Biochemist: A lysine on one strand of this phosphate ABC transporter substrate-binding protein from Piscirickettsia meets the nanobody through both side chain and backbone. Here are the sequences.

Target: MKHLKTYALKLAFISFAIAPCSTVWAQSYEVIVNPINQMQPLSKGALQQLFLKQRTIAGYQIKSDGNKHLFNLIPIDNQSSESYQGFYLALMGWGISQVNTYWNNKRFSGSSLIPQGLANTQQVINYVAKHQAAISYIPIEDDSSQIRALQIIQ

Starting nanobody: QVQLVETGGGLVQAGGSLRLSCAASGNISRFGLVGWFRQAPGKQRELVAAINSSGNTQYADSVKGRFTISRDNTKGSVYLQMNSLKPEDTAVYYCAADDGDLENLKFEYWGRGTQVTVSS

Here is the predicted structure of the unmutated complex.
Amino acid sequence: MKHLKTYALKLAFISFAIAPCSTVWAQSYEVIVNPINQMQPLSKGALQQLFLKQRTIAGYQIKSDGNKHLFNLIPIDNQSSESYQGFYLALMGWGISQVNTYWNNKRFSGSSLIPQGLANTQQVINYVAKHQAAISYIPIEDDSSQIRALQIIQ
Amino acid sequence: QVQLVETGGGLVQAGGSLRLSCAASGNISRFGLVGWFRQAPGKQRELVAAINSSGNTQYADSVKGRFTISRDNTKGSVYLQMNSLKPEDTAVYYCAADDGDLENLKFEYWGRGTQVTVSS
Repeated sequence: MKHLKTYALKLAFISFAIAPCSTVWAQSYEVIVNPINQMQPLSKGALQQLFLKQRTIAGYQIKSDGNKHLFNLIPIDNQSSESYQGFYLALMGWGISQVNTYWNNKRFSGSSLIPQGLANTQQVINYVAKHQAAISYIPIEDDSSQIRALQIIQ
Repeated sequence: QVQLVETGGGLVQAGGSLRLSCAASGNISRFGLVGWFRQAPGKQRELVAAINSSGNTQYADSVKGRFTISRDNTKGSVYLQMNSLKPEDTAVYYCAADDGDLENLKFEYWGRGTQVTVSS
């Protein structure tokens, strides 16, 4: 009688914003972009500003003539509650009430734009794979050829 | 001034293979973006393949599945492996490099090119 007792345990470590003098970055989420997007890594601060809709940041593809064709990144929230809360906590130290307060205040100050969001990780992957300008985040995922991981630097 | 040097061009029969190499006078791995371009007589120069500092690649549709761009950070070189060559691949092949910032929309540094000739 064979008993399979081995469970694949994938533990993701969330280690963010602690950077000693010789720091190696560790992250529990993966920022993803369309594979055509050739942009360089973003700084943590730039990523914060992008997802808070405080800054427009360009990605690009290379056209057949060699010229870069620029496009403005479109931040997409992953609205699975674990990913949504985990992302903003890891990126800026915000709990969900701070995130909600930020968007409520932005709404009341006359901004009509709120972040686009998708219900879950699979929808996020599918959307990013189809839209050259999309940028989003997923739990650490390294086995999809449909999307590209973007490195975030401090 | 940065100088890029291509090697590995030559004459090959259709169906054959060639491997092009690109080296910089410094270290090519310092560039955020490196590309291979080609120009056939009477045609505009076109992108063949590109690779960024993160290893992400892009290919022209006409070469997908036949050509592979790669980099060797230890040797500071970028390669173009060209398999299943066709007479239509006959061109001067250029290596180009760019630091990857968005203030310059074009590749900034160019090699002098190497001739690839594919005979039928």

Structural biologist: That is the target's Lys68. All structures and outcomes here are computed, not measured. Numbering is sequential along each chain, not an antibody scheme. Changed residues are the nanobody's, and their partners are the target's.

Biochemist: What about aspartate 98 to phenylalanine and leucine 102 to glutamine, both in CDR3?

Structural biologist: Asp98 forms a salt bridge with Lys68, and Leu102 rests against Ala58, Tyr60 and Leu70. Predicted affinity is far lower, with no reliable pose. Losing the charge pair or putting an amide against a nonpolar patch could each be responsible.

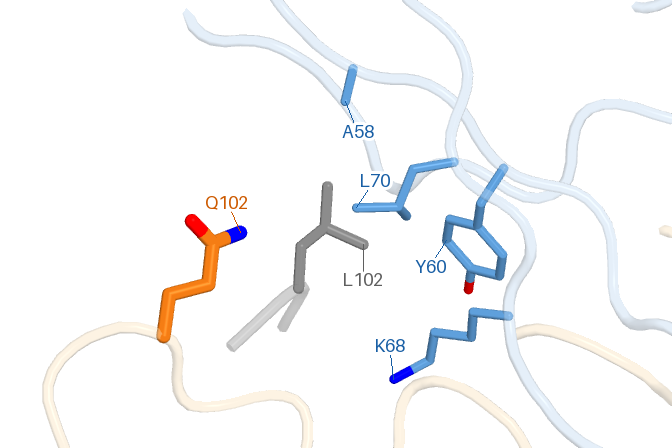
Leucine 102 to glutamine, overlaid on the earlier pose near Tyr60 and Leu70, with the old side chain gray, the new orange and target residues blue. In every panel, a dashed line is a polar contact in that particular model; a bond that most other predictions lack is treated as absent in the text.

Biochemist: Serine 54 to aspartate, aspartate 99 to serine and asparagine 104 to tyrosine?

Structural biologist: Ser54, in CDR2, grazes Pro41, Asp99 has no steady partner, and Asn104's backbone hydrogen-bonds to Lys68. The variant outperforms the start in silico and becomes the working design. Asp54 pairs with Arg148 and touches Gln151, Ser99 brushes Gln40, and Tyr104 keeps the backbone bond. The nanobody's Gly100 gains a backbone bond to Tyr60. The new salt bridge plausibly helps, though no change is isolated.

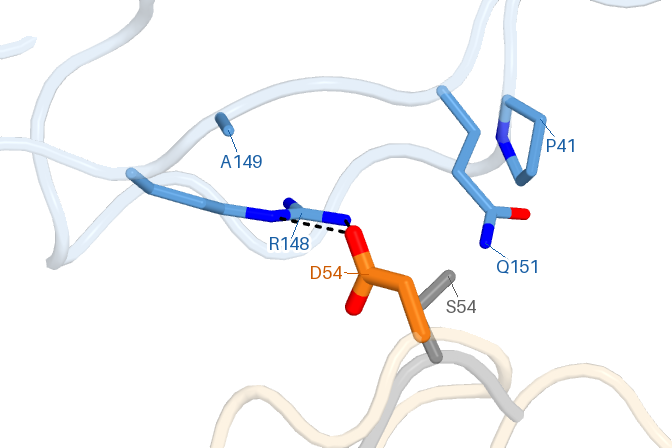
Serine 54 to aspartate, with Pro41, Arg148 and Gln151.

Biochemist: Asparagine 56 to threonine, glutamine 58 to tyrosine and leucine 105 to asparagine?

Structural biologist: Asn56 hydrogen-bonds to Gln38 and Pro35's backbone and lies against Arg148. Gln58 touches Ile62 and bonds to its backbone. Leu105 pairs backbones with Lys68 and covers Leu70. The trio is predicted to bind much worse, and no pose is dependable. Lost amide bonds or lost nonpolar cover may explain it.

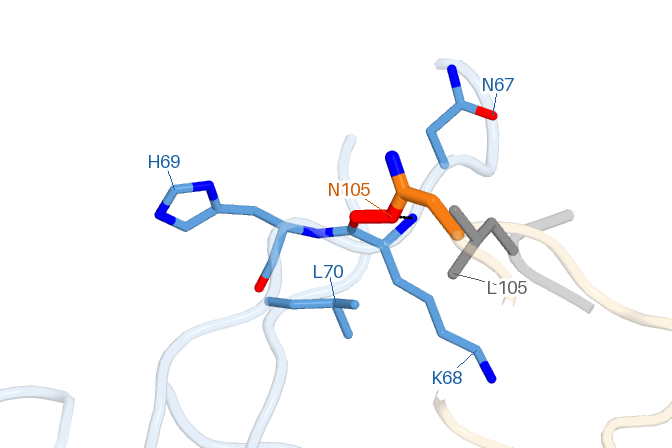
Leucine 105 to asparagine, with Lys68 and Leu70.

Biochemist: Alanine 50 to arginine with leucine 105 to serine?

Structural biologist: Ala50, in CDR2, just reaches Ile62, while Leu105 contacts Lys68 and Leu70. This is far less likely to bind, by the model, which cannot place it securely. Arginine may crowd Ile62, and serine offers Leu70 little surface.

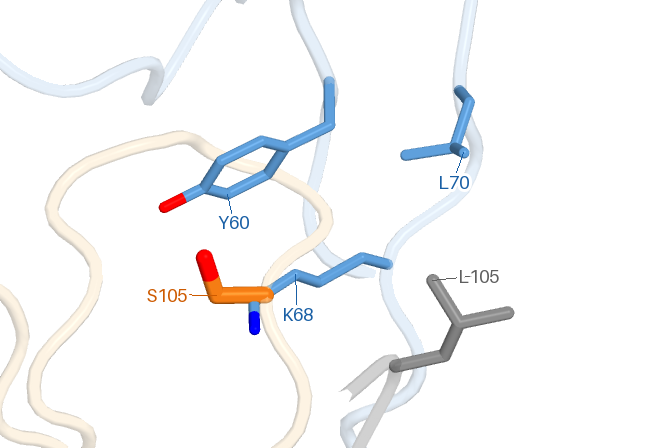
Leucine 105 to serine, overlaid on the earlier pose near Lys68 and Leu70.

Biochemist: Aspartate 98 to isoleucine, glycine 100 to threonine and tyrosine 104 to arginine?

Structural biologist: Asp98 pairs with Lys68, and the backbones of Gly100 and Tyr104 bond to Tyr60 and Lys68, respectively. The changes are predicted to impair binding severely, leaving the pose uncertain. Removing an acid and adding a base near Lys68 probably hurts, and the loop may need glycine's flexibility.

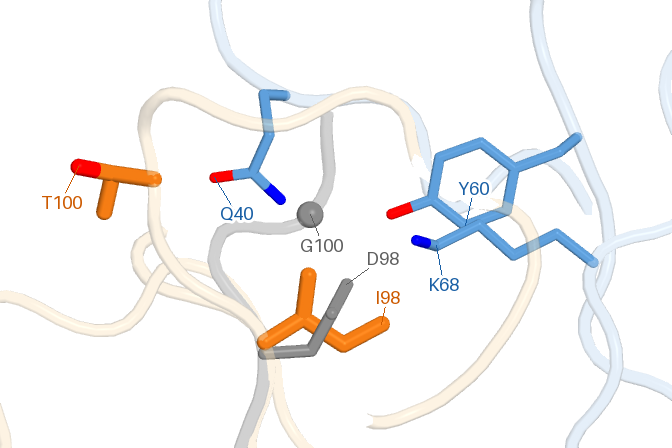
Glycine 100 to threonine and aspartate 98 to isoleucine, overlaid on the earlier pose near Tyr60 and Lys68.

Biochemist: Leucine 33 to valine and aspartate 54 to methionine?

Structural biologist: Leu33, in CDR1, leans on Ile62, and Asp54 meets Arg148 and Gln151. The pair badly underperforms in silico. Val33 only skims Tyr60 and Ile62, Met54 lies against Pro41, Leu150 and Gln151, and Gly100 loses its bond. The added packing apparently cannot offset these losses and the missing salt bridge.

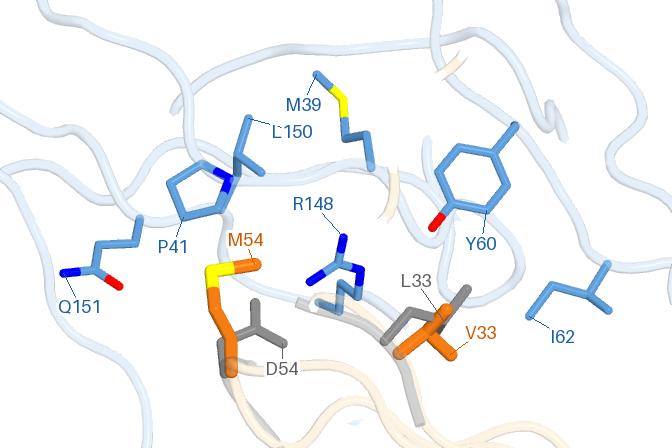
Aspartate 54 to methionine and leucine 33 to valine, with Ile62, Arg148 and Leu150.

Biochemist: Glycine 32 to arginine, aspartate 54 to serine and phenylalanine 107 to isoleucine?

Structural biologist: Gly32's backbone bonds to Gln40, Asp54 pairs with Arg148, and Phe107 covers Ile62 and Gly66. Predicted affinity is much lower. Arg32 bonds to Gln40, and Ile107 keeps both neighbours while adding a backbone bond to Gly66. However, Ser54 merely grazes Pro41, and Gly100's bond disappears, again suggesting that the acid matters.

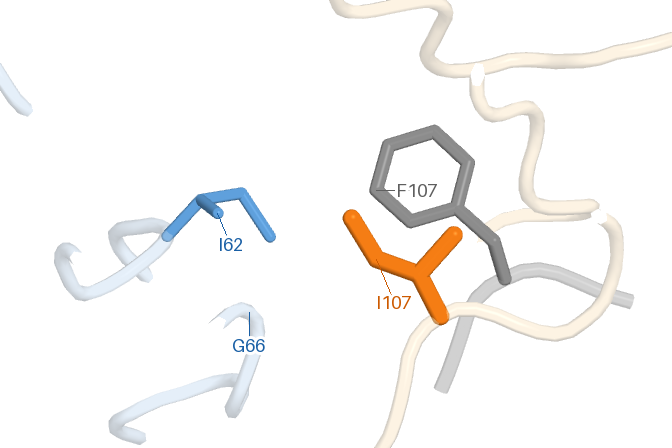
Phenylalanine 107 to isoleucine, with Ile62 and Gly66.

Biochemist: Alanine 50 to valine and aspartate 101 to serine?

Structural biologist: Ala50 brushes Ile62, and Asp101's backbone bonds to Lys68. The result is predicted to bind better, so both changes join the working design. Those contacts persist, while the nanobody's Leu33 shifts from Ile62 to Tyr60. The contacts don't really explain the gain.

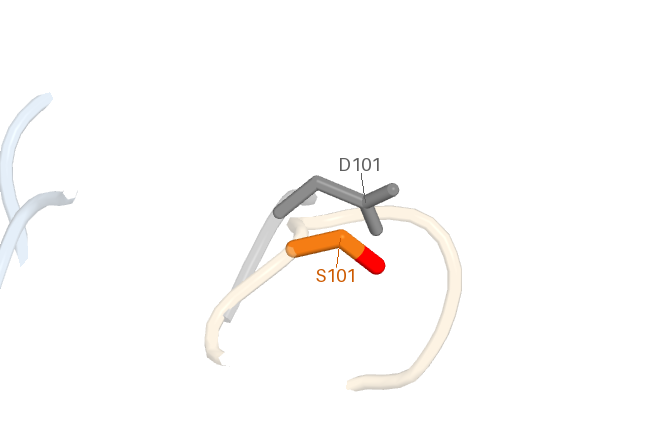
Aspartate 101 to serine, with no target residue near enough to draw.

Biochemist: Leucine 33 to valine, glutamine 58 to leucine and leucine 105 to glutamine?

Structural biologist: Leu33 touches Tyr60, Gln58 contacts Ile36 and bonds to Ile62's backbone, and Leu105 meets Lys68 and Leu70. By the model, binding is much less likely. Val33 and Leu58 make only glancing contacts, and Gln105 keeps the backbone pairing but loses Leu70. The nanobody's Asn52, Asn56 and Gly100 also shed hydrogen bonds, suggesting a looser fit despite new contacts at Gly32 and Leu102.

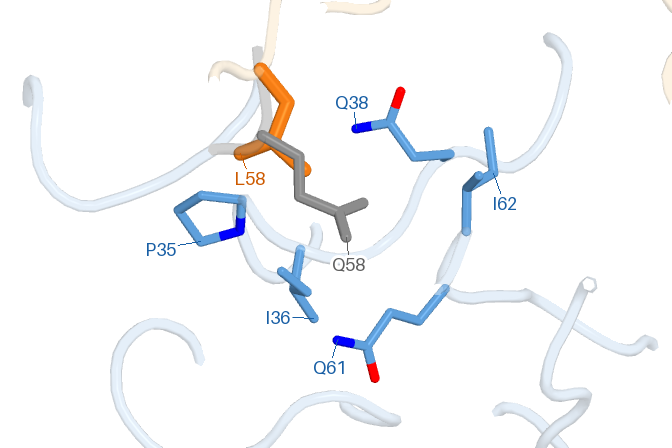
Glutamine 58 to leucine, with Ile36, Gln38 and Ile62.

Biochemist: Asparagine 52 to proline and tyrosine 104 to glutamate?

Structural biologist: Asn52, in CDR2, hydrogen-bonds to Gln38 and Gln40, and Tyr104's backbone to Lys68. This round is predicted to impair binding greatly. Glu104 retains the backbone bond, but Pro52 hardly reaches Gln40. Asn56 loses its hydrogen bonds, and Gln58 trades its bond to Ile62 for one to Gln38. Proline, unable to donate hydrogen bonds, probably unsettles this network.

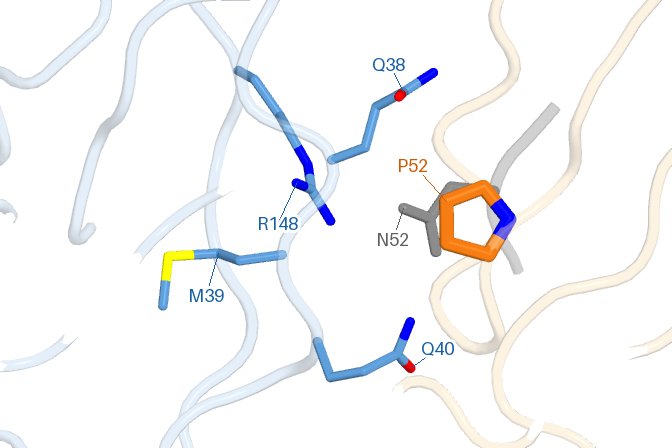
Asparagine 52 to proline, with Gln38 and Gln40.

Biochemist: Leucine 33 to aspartate, glutamine 58 to leucine and serine 101 to proline?

Structural biologist: Leu33 rests on Tyr60, Gln58 engages Ile36 and Ile62, and Ser101's backbone bonds to Lys68. In silico, the variant underperforms by a wide margin. Asp33 bonds to Gln40 and Tyr60 and pairs with Lys68, Leu58 touches Ile62, and Pro101 meets Gln40 and Tyr60. Yet hydrogen bonds vanish at positions 52, 56, 58 and 101, which seems to outweigh the gains.

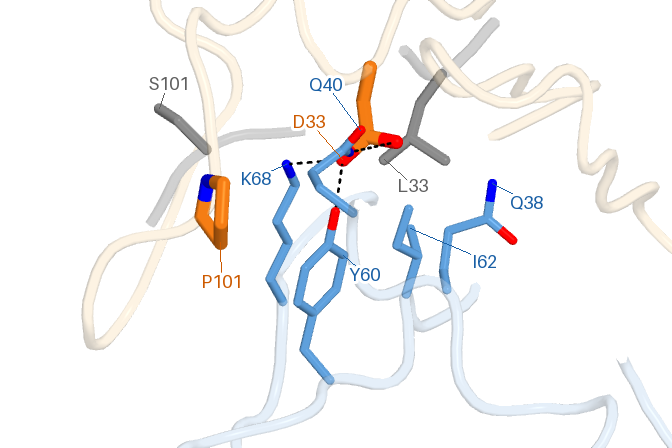
Leucine 33 to aspartate and serine 101 to proline, with Gln40, Tyr60 and Lys68.

Biochemist: Serine 101 to isoleucine, leucine 105 to isoleucine and phenylalanine 107 to tryptophan?

Structural biologist: Ser101 and Leu105 hold Lys68 through their backbones, Leu105 covers Leu70, and Phe107 sits against Ile62. Predicted affinity is far lower, without a trustworthy pose. Extra bulk and branching near the backbone may distort CDR3.

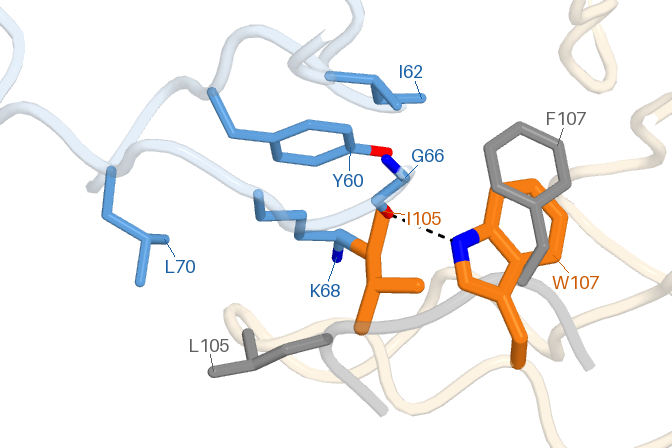
Leucine 105 to isoleucine and phenylalanine 107 to tryptophan, with Ile62, Lys68 and Leu70.

Biochemist: Asparagine 52 to serine, serine 99 to glutamate and lysine 106 to threonine?

Structural biologist: Asn52 bonds to Gln38 and Gln40, Ser99 skims Gln40, and Lys106 lies along Asn67. The design is predicted to bind far worse and settles into no clear position. Serine may be too short to replace Asn52's amide, though either other change could contribute.

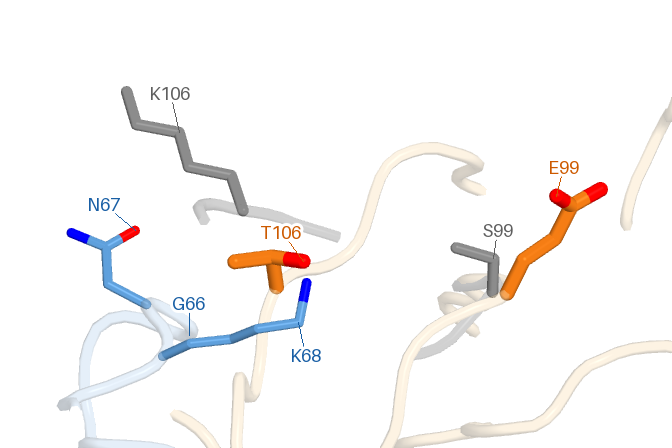
Lysine 106 to threonine and serine 99 to glutamate, overlaid on the earlier pose near Asn67 and Lys68.

Biochemist: Valine 50 to phenylalanine, asparagine 56 to valine and phenylalanine 107 to histidine?

Structural biologist: Val50 grazes Ile62, Phe107 rests on it, and Asn56 contacts Pro35, Gln38 and Arg148. The model finds binding far less likely and offers no firm pose. Phe50 may be too large, His107 too polar, or Val56 a poor substitute for a hydrogen-bonding side chain.

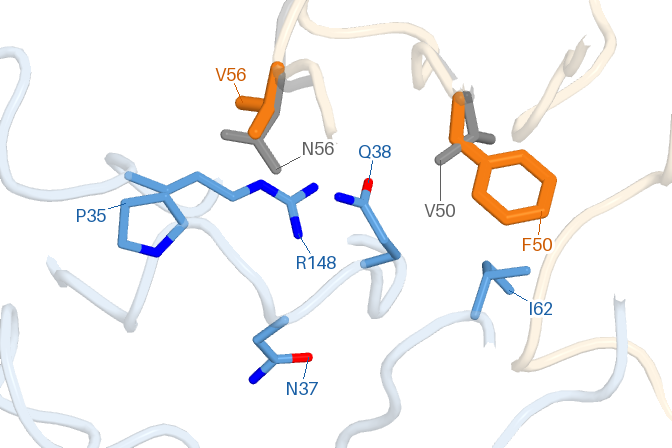
Asparagine 56 to valine and valine 50 to phenylalanine, overlaid on the earlier pose near Gln38, Ile62 and Arg148.

Biochemist: Aspartate 54 to tyrosine and leucine 102 to aspartate?

Structural biologist: Asp54 pairs with Arg148, and Leu102 covers Tyr60 and Leu70. Together these changes are predicted to impair binding heavily, with no convincing pose. Removing a salt bridge and putting charge against a nonpolar patch are both plausible causes.

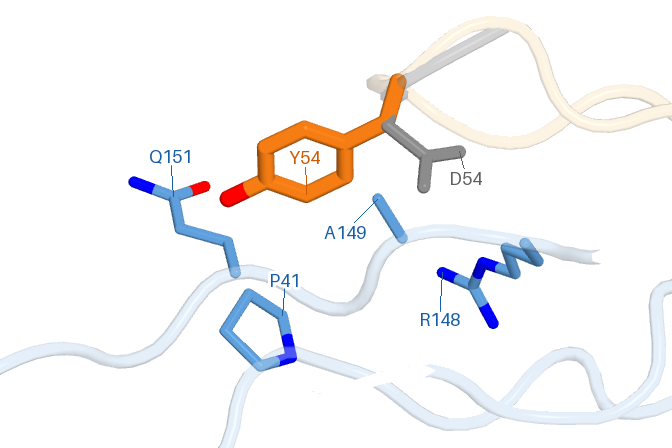
Aspartate 54 to tyrosine, overlaid on the earlier pose near Pro41 and Arg148.

Biochemist: Glycine 32 to histidine, asparagine 56 to tyrosine and leucine 102 to valine?

Structural biologist: Gly32 brushes Gln40, Asn56 contacts Pro35, Gln38 and Arg148, and Leu102 covers Tyr60 and Leu70. Predicted affinity is about unchanged, and the working design stays. His32 bonds to the backbones of Gln38 and Met39, Tyr56 lies against Arg148 and bonds to Ala149's backbone, and Val102 keeps both partners. These new bonds may balance those lost at positions 52 and 56.

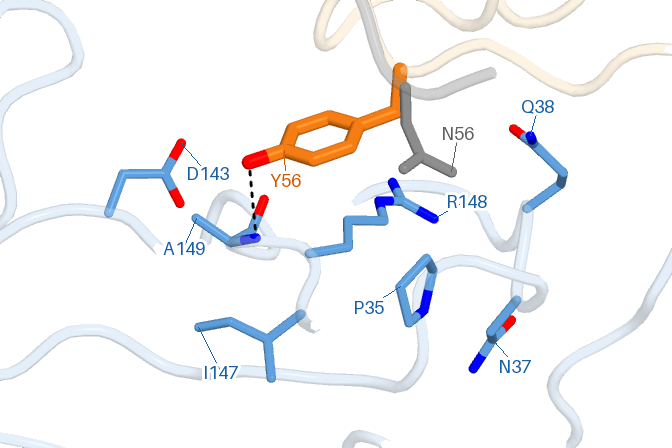
Asparagine 56 to tyrosine, with Gln38, Arg148 and Ala149.

Biochemist: Which design comes out best?

Structural biologist: The one carrying Val50, Asp54, Ser99, Ser101 and Tyr104. It is predicted to bind far better than the start, with a confidently modelled interface.

Final nanobody: QVQLVETGGGLVQAGGSLRLSCAASGNISRFGLVGWFRQAPGKQRELVAVINSDGNTQYADSVKGRFTISRDNTKGSVYLQMNSLKPEDTAVYYCAADSGSLEYLKFEYWGRGTQVTVSS

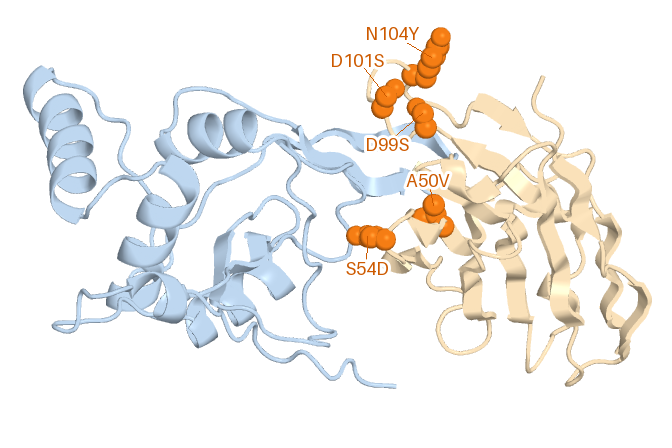
The final complex, with the target pale blue, the nanobody pale orange and changed side chains as orange spheres.

Biochemist: What does this target want from a binder?

Structural biologist: The changes come in groups, so single positions remain inferences. The predictions favor aspartates at 54 and 98, facing the target's Arg148 and Lys68, and a CDR3 whose backbone bonds to Lys68 and Tyr60. They favor amides at 52 and 58 for the target's Gln38, Gln40 and Ile62 backbone, with asparagine, or possibly tyrosine, at 56.

Nonpolar contacts come from Leu33, leucine or valine at 102, Leu105 and Phe107, covering the target's Tyr60, Leu70 and Ile62. The unchanged framework residues Phe37 and Leu47 also meet the target, around Ile62, Ser64 and Gly66. The predictions argue against bulk at 50, proline at 52 or 101, polar side chains at 102 or 105, and giving up either salt bridge.